# Nanobody mutations at the ArdR interface

A histidine in a helix, followed directly by a loop tryptophan, marks the site on the bacterial antirestriction protein ArdR where this nanobody was modelled. Every structure and binding effect described here came from computation, and none was measured.

Target sequence: MQFKKKIADEFRQNERPDLKGGVVVIFENEVSGWMNELRDPQHWEPGCVAIDENNKMWLAVGGNPYDGAMEWRKIPEARIARK

Starting nanobody: QVQLVESGGGLVQAGDSLRLSCAASGRTSSINSMAWFRQAPGKEREFVAAINFIADKTYYADSVRGRFTISKDNAKNTVNLRMNSLKSEDTAIYYCAADDSAYGKPNYRDDWFAYWGQGTQVTVSS

Structure prediction before any mutation:
């Protein structure tokens, strides 16, 4: 999960600073895409991680690669919140 | 907003090749994915190929894999579809589509795309 946050931060800062808001989506430690808001889990393979500008994360769960995921499940932030 | 214009359609014989182009204009910096769909008479519109500009990945329907190639020309805001080994079942109106989101899934649907061209006819005679 920490490597995925770093990948997303680097993408927003260096590759596409023009893309404001939304979520950067990571699959197997590579940027897989971007959406202007968190939505439509069925557009993504299960195992994708969506990361917003505040480094909140959701995991695409359920379904299968052909039909896409069934939901975005929020990933707990307990270690981040210790600041 | 975004306007898409397809070109390159026509009448060809089975086994021939053809190259379609889709030129984007307007707010093109907001486009993060583009795709080709096609619709034969009496059939539903079906996915052909897509390109995810964020991941630099391409995706193909099984019926065209190995015969068709989607590519982007960054200098022209243009996406191309090179169609080799054409068959009569490839006869259809081919539509270019685009969206501000870029998705990470191999099977694409037409309701994923906000912008559409008017289509270009491809006819493959036997």
């Amino acid at each position: 999960m920490q490597f995925k946050k770093k990948i997303a931060d680097e993408f927003r800062q260096n590759e596409r600073p023009d893309l404001k808001g939304g979520v950067v989506v990571i699959f197997e430690n590579e940027v897989s895409g971007w959406m202007n808001e968190l939505r439509d889990p069925q557009h993504w393979e299960p195992g994708c991680v969506a990361i917003d500008e505040n480094n909140k994360m959701w995991l695409a769960v359920g379904g299968n690669p052909y039909d896409g995921a069934m939901e975005w499940r929020k990933i707990p932030e307990a270690r981040i919140a210790r600041k | 907003q975004v306007q898409l214009v397809e070109s390159g359609g026509g009448l060809v014989q089975a086994g021939d090749s053809l190259r379609l182009s889709c030129a984007a204009s307007g707010r093109t910096s907001s486009i993060n994915s583009m795709a080709w769909f096609r619709q034969a008479p009496g059939k539903e519109r079906e996915f052909v190929a897509a390109i995810n500009f964020i991941a630099d990945k391409t995706y193909y329907a099984d019926s065209v894999r190995g015969r068709f190639t989607i590519s982007k020309d960054n200098a022209k805001n243009t996406v191309n579809l090179r169609m080799n080994s054409l068959k009569s079942e490839d006869t259809a109106i081919y539509y270019c589509a685009a969206d501000d989101s870029a998705y990470g899934k191999p099977n694409y649907r037409d309701d994923w795309f906000a912008y559409w061209g008017q289509g270009t006819q491809v006819t493959v005679s036997s």

Residues are numbered sequentially along each chain, without an antibody numbering scheme. All mutations were in the nanobody, and each mutant was compared with the parent, the best design up to that point.

## 1. Positions 101 and 103

Ser101Ile + Tyr103Ala lowered predicted affinity, and the mutant could not be docked reliably. In the parent's CDR3, Ser101 hydrogen-bonded to target Arg39, while Tyr103 lay against target Met35, His43 and Trp44. Losing the serine hydroxyl, the aromatic ring or both may have been responsible.

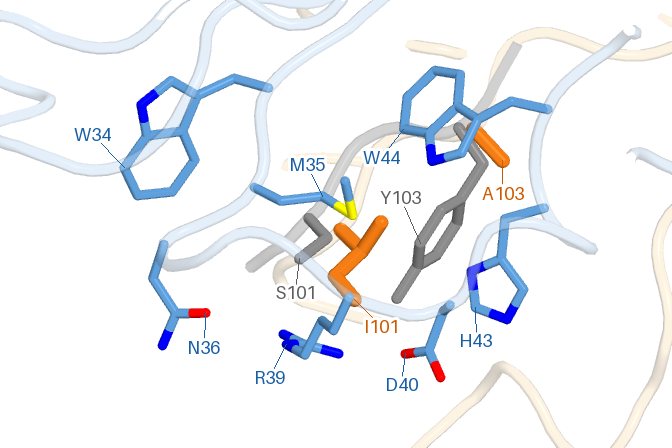
Ser101Ile + Tyr103Ala near target Met35, Arg39, His43 and Trp44, with old side chains gray, new ones orange and target residues blue. In every panel, a dashed line is a polar contact in that particular model; only those that persist from model to model count as bonds in the text.

## 2. Positions 32 and 52

With Asn32Asp + Asn52Ser, computed binding fell sharply. Asn32 in CDR1 had hydrogen-bonded to target Arg16, and Asn52 in CDR2 to the backbone of target Ser32. Aspartate could in principle pair with arginine, but the shorter serine may have missed its backbone partner. No dependable pose was available to check this.

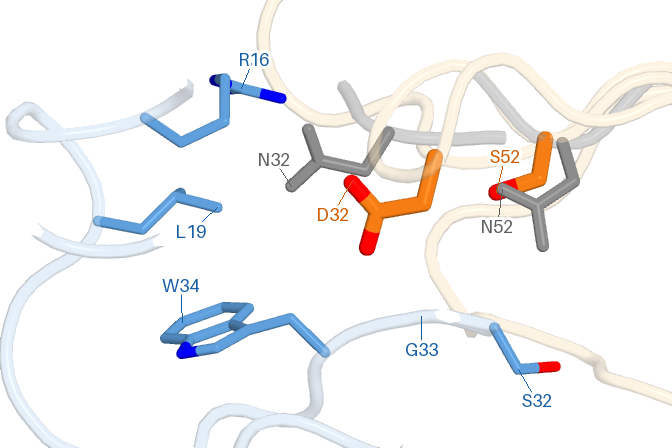
Asn32Asp + Asn52Ser beside target Arg16 and Ser32.

## 3. Positions 55 and 103

Ala55Gly + Tyr103Leu was expected to hurt binding and left the pose uncertain. Glycine removed the CDR2 methyl group that had rested on target Ser32, and leucine replaced the flat ring beside target His43 and Trp44. Either could have loosened the fit.

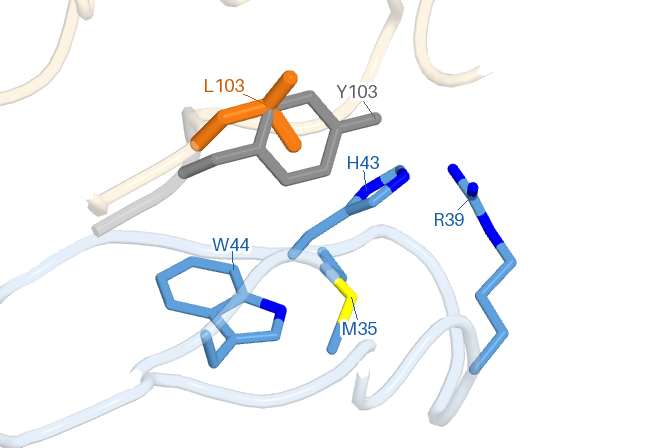
Tyr103Leu with target Met35, His43 and Trp44.

## 4. Positions 32 and 106

Predicted binding was weaker for Asn32Gly + Pro106Ala, which had no reliable placement. Glycine lacked the amide that had bonded to target Arg16. Pro106 had only grazed target Glu45 and Pro65, although its ring may have stiffened CDR3.

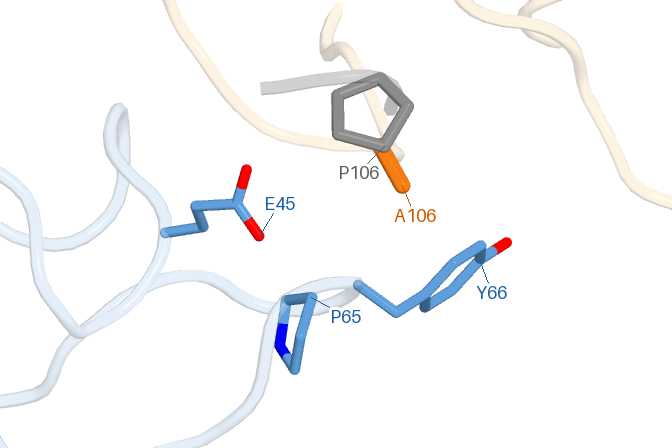
Pro106Ala near target Glu45, Pro65 and Tyr66.

## 5. Positions 52 and 57

Asn52Leu + Lys57Thr gave much lower predicted affinity and no trustworthy complex. Leucine's side chain cannot hydrogen-bond to the backbone of target Ser32. That seemed the likelier cause, since Lys57 in CDR2 had made only slight contact with target Glu30.

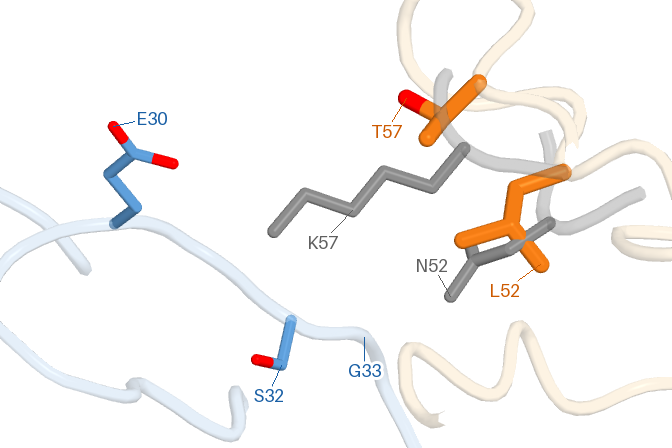
Asn52Leu + Lys57Thr alongside target Glu30 and Ser32.

## 6. Position 109

Arg109Lys left computed binding essentially unchanged, and the parent was retained. The swap preserved a positive charge in CDR3, and neither side chain engaged the target steadily. Nanobody Tyr103 lost its packing against target Met35 at no evident cost.

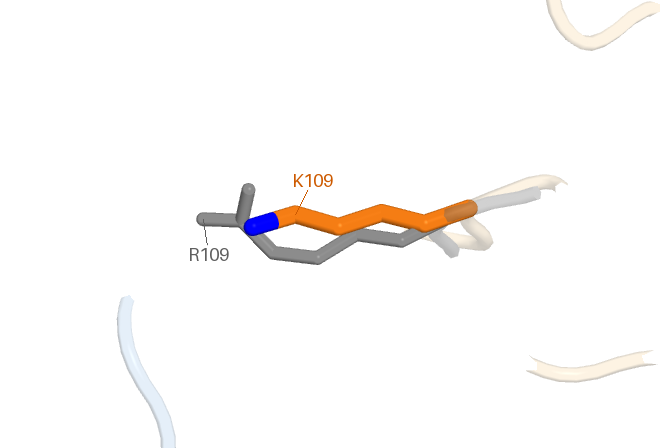
Arg109Lys, with no target residue near enough to be drawn.

## 7. Position 112

Trp112Gln raised predicted affinity and became the new parent. The CDR3 tryptophan had both packed against and hydrogen-bonded to target His43, whereas glutamine kept only the packing. These contacts did not explain the gain.

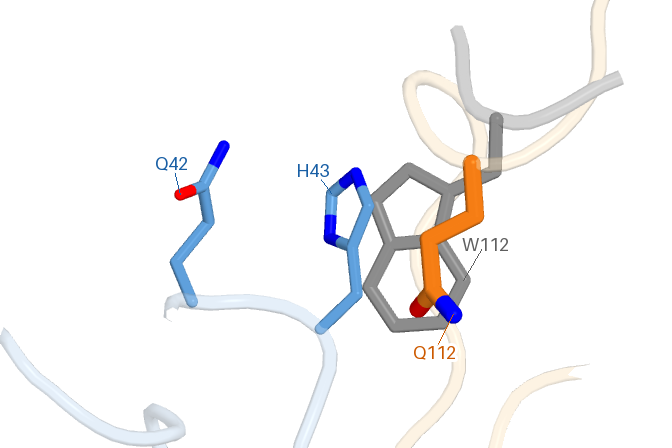
Trp112Gln next to target Gln42 and His43.

## 8. Positions 57 and 104

Computed binding went down with Lys57Arg + Gly104Asn. In the new parent, Lys57 formed a salt bridge with target Glu30, which arginine hardly reached. Gly104 had only brushed the target, while Asn104 packed against target Ser32 and Trp44 and made a backbone-to-backbone hydrogen bond with Glu45. The lost salt bridge may have outweighed these additions.

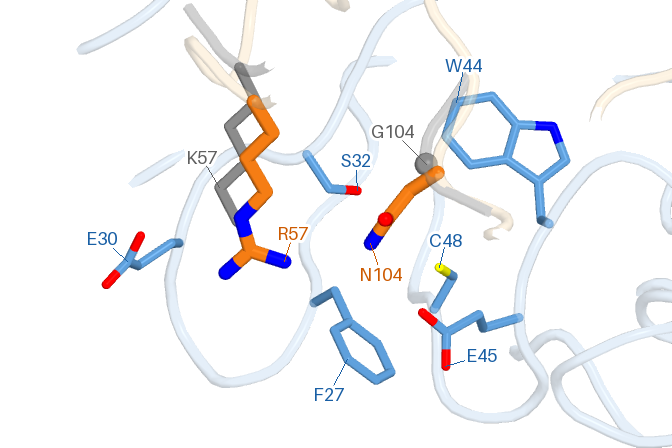
Lys57Arg + Gly104Asn among target Glu30, Ser32, Trp44 and Glu45.

## 9. Positions 103 and 105

Tyr103Asn + Lys105Asn weakened predicted binding. Asn103 stayed against target His43 and Trp44 but lacked the tyrosine's packing on Met35 and its hydrogen bond to Arg39. Nanobody Ser101 also released target Arg39. Asn105 bonded to the backbone of target Gln42 but gave up the lysine's contact with Trp44, apparently a poor trade overall.

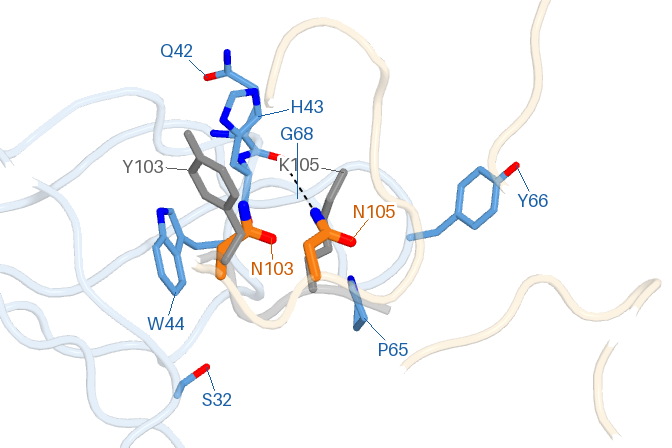
Tyr103Asn + Lys105Asn around target Gln42, His43 and Trp44.

## 10. Positions 32 and 101

Asn32Ile + Ser101Lys was expected to hurt binding severely, and its pose was unresolved. Both original residues had hydrogen-bonded to target arginines, Arg16 and Arg39 respectively. Isoleucine offered no polar group, and lysine may have been repelled by the like charge of Arg39.

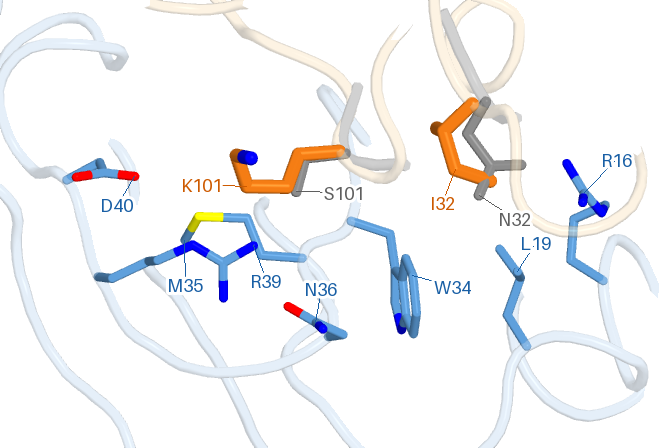
Asn32Ile + Ser101Lys near target Arg16, Met35 and Arg39.

## 11. Positions 100 and 103

Predicted affinity held about level with Asp100Glu + Tyr103Ser, which was not carried forward. Asp100 had scarcely met target Trp34, whereas the longer glutamate hydrogen-bonded to target Asn36. Ser103 lost target Met35 and Arg39 but still packed against His43 and Trp44 and bonded to the His43 backbone. Nanobody Asp111 also gained a hydrogen bond to that histidine. The new polar contacts may have offset the missing ring.

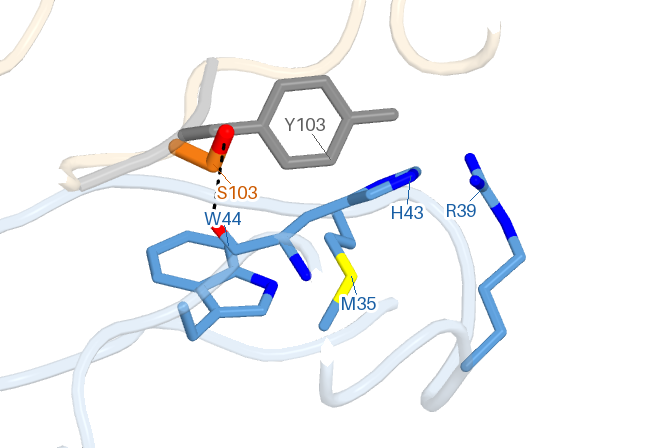
Tyr103Ser with target Met35, Arg39, His43 and Trp44.

## 12. Positions 52 and 103

For Asn52Asp + Tyr103Phe, computed binding dropped steeply and no credible pose emerged. Phenylalanine kept the ring but lacked the hydroxyl suited to target Arg39. Aspartate kept asparagine's shape but lost its hydrogen-bond donor, possibly placing a charge against a backbone carbonyl at target Ser32.

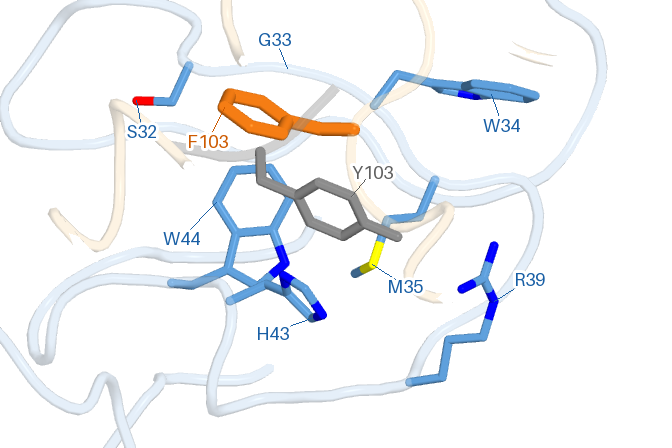
Tyr103Phe beside target Met35, Arg39, His43 and Trp44.

## 13. Positions 100 and 102

Asp100Trp + Ala102Leu reduced predicted affinity. Trp100 lay against target Arg39, and Leu102 added packing on target Trp34 while keeping alanine's backbone hydrogen bond to it. However, nanobody Ala55 lost target Ser32, and both Ser101 and Tyr103 lost target Met35. The added bulk may have displaced these neighbours.

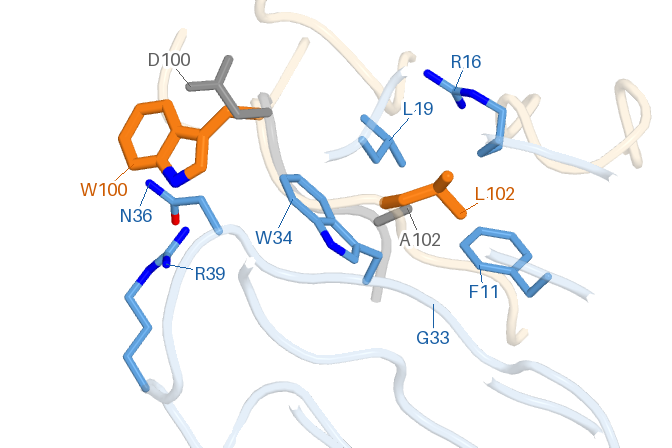
Asp100Trp + Ala102Leu near target Trp34 and Arg39.

## 14. Position 104

Gly104Tyr made predicted binding weaker. Unlike glycine, tyrosine packed against target Phe27, Ser32, Trp44, Glu45 and Cys48, and it bonded to Glu45 through the backbone. Nanobody Pro106 also settled onto target Pro65. The richer contacts did not account for the decline, though the ring may have been too large for the space.

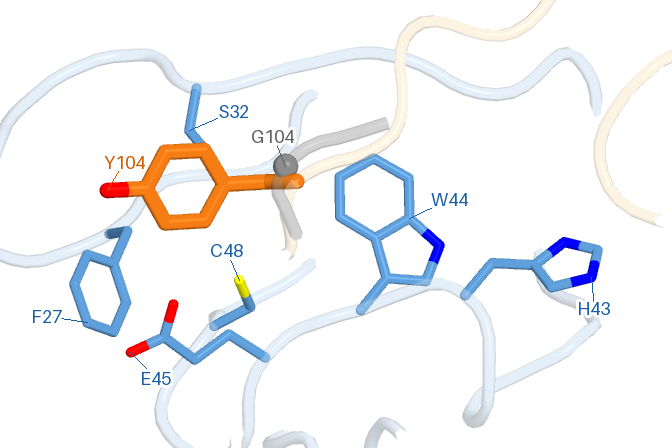
Gly104Tyr among target Phe27, Ser32, Trp44, Glu45 and Cys48.

## 15. Positions 104 and 105

With Gly104Asn + Lys105Ile, computed binding went up, and this mutant became the parent. Asn104 packed against target Ser32 and Trp44 and hydrogen-bonded to the Glu45 backbone. Lys105 had lain on target His43 and Trp44. Ile105 instead made a backbone hydrogen bond with His43 and packed against it and the target loop from Pro65 to Gly68, which may suit a compact nonpolar group. Gly104Asn had also appeared in mutant 8, so its benefit seemed to depend on the accompanying mutation.

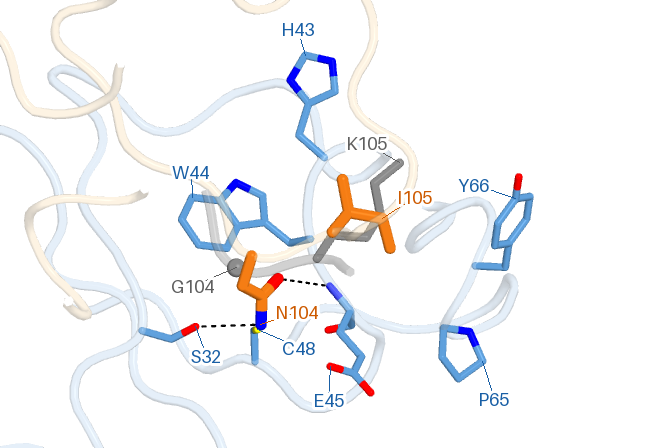
Gly104Asn + Lys105Ile with target His43, Trp44, Glu45, Pro65 and Tyr66.

## 16. Positions 52 and 106

Predicted affinity was far lower for Asn52Thr + Pro106Phe, which could not be placed with confidence. Threonine may have been too short to bond to the backbone of target Ser32. Phenylalanine also added bulk where proline had lightly touched target Pro65.

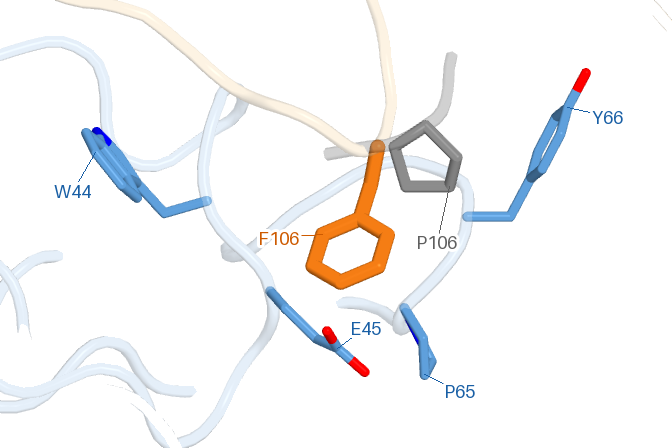
Pro106Phe near target Glu45, Pro65 and Tyr66, with the mutant laid onto the parent's pose.

## 17. Positions 106 and 109

Pro106Arg + Arg109Lys strengthened predicted binding and was kept. Where proline had made little contact, Arg106 formed a salt bridge with target Glu45, packed against Pro65 and Tyr66, and bonded to Pro65 through the backbone. Lys109, unlike the unengaged arginine, packed on target Asp67 and hydrogen-bonded to the backbones of Gln42 and Asp67. Nanobody Ile105 lost its bond to target His43 and its contact with Pro65, while Asn104 now bonded to target Glu45 through its own backbone. Because Arg109Lys alone had been neutral in an earlier parent, Arg106 may have driven the gain or helped position the lysine.

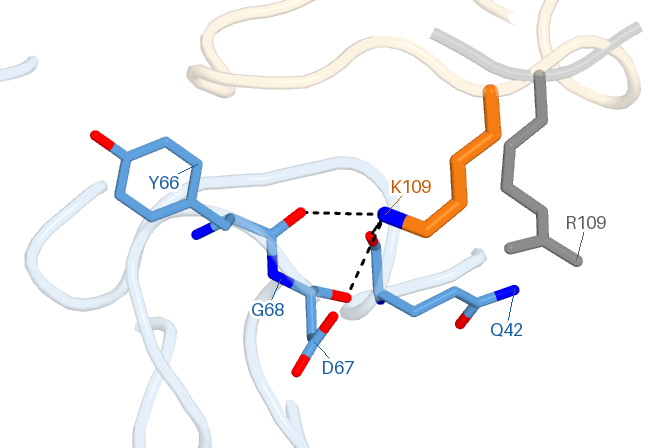
Arg109Lys beside target Gln42, Tyr66, Asp67 and Gly68.

## The final design and what ArdR wants

Mutant 17 was the best design, carrying Gly104Asn + Lys105Ile + Pro106Arg + Arg109Lys + Trp112Gln. Its interface was modelled with confidence, and its predicted affinity was far higher than that of the starting nanobody.

Final nanobody: QVQLVESGGGLVQAGDSLRLSCAASGRTSSINSMAWFRQAPGKEREFVAAINFIADKTYYADSVRGRFTISKDNAKNTVNLRMNSLKSEDTAIYYCAADDSAYNIRNYKDDQFAYWGQGTQVTVSS

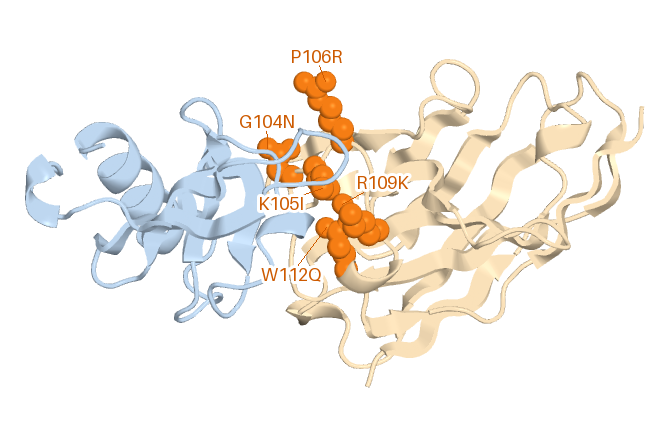
The final complex, with ArdR pale blue, the nanobody pale orange and side chains that differ from the start as orange spheres.

The predictions favored keeping the nanobody's polar anchors: Asn52 for the backbone of target Ser32, Asn32 for target Arg16 and Ser101 for target Arg39. Every mutant that altered one of them had weaker computed binding, most markedly and consistently at position 52, although none was changed alone. Nanobody Ile54, never varied, covered target Phe11, Gly33 and Trp34, and the small Ala102 paired with the Trp34 backbone.

Around target His43 and Trp44, the predictions favored tyrosine at nanobody position 103 (serine was tolerated alongside Glu100), asparagine at 104 together with nonpolar isoleucine at 105, and glutamine over tryptophan at 112. They also favored arginine at 106 with lysine at 109, positive side chains facing target Glu45 and Asp67. They disfavored removing the anchors' hydrogen-bonding groups, a large ring at 104, and combined bulk at 100 and 102, even where that bulk added contacts.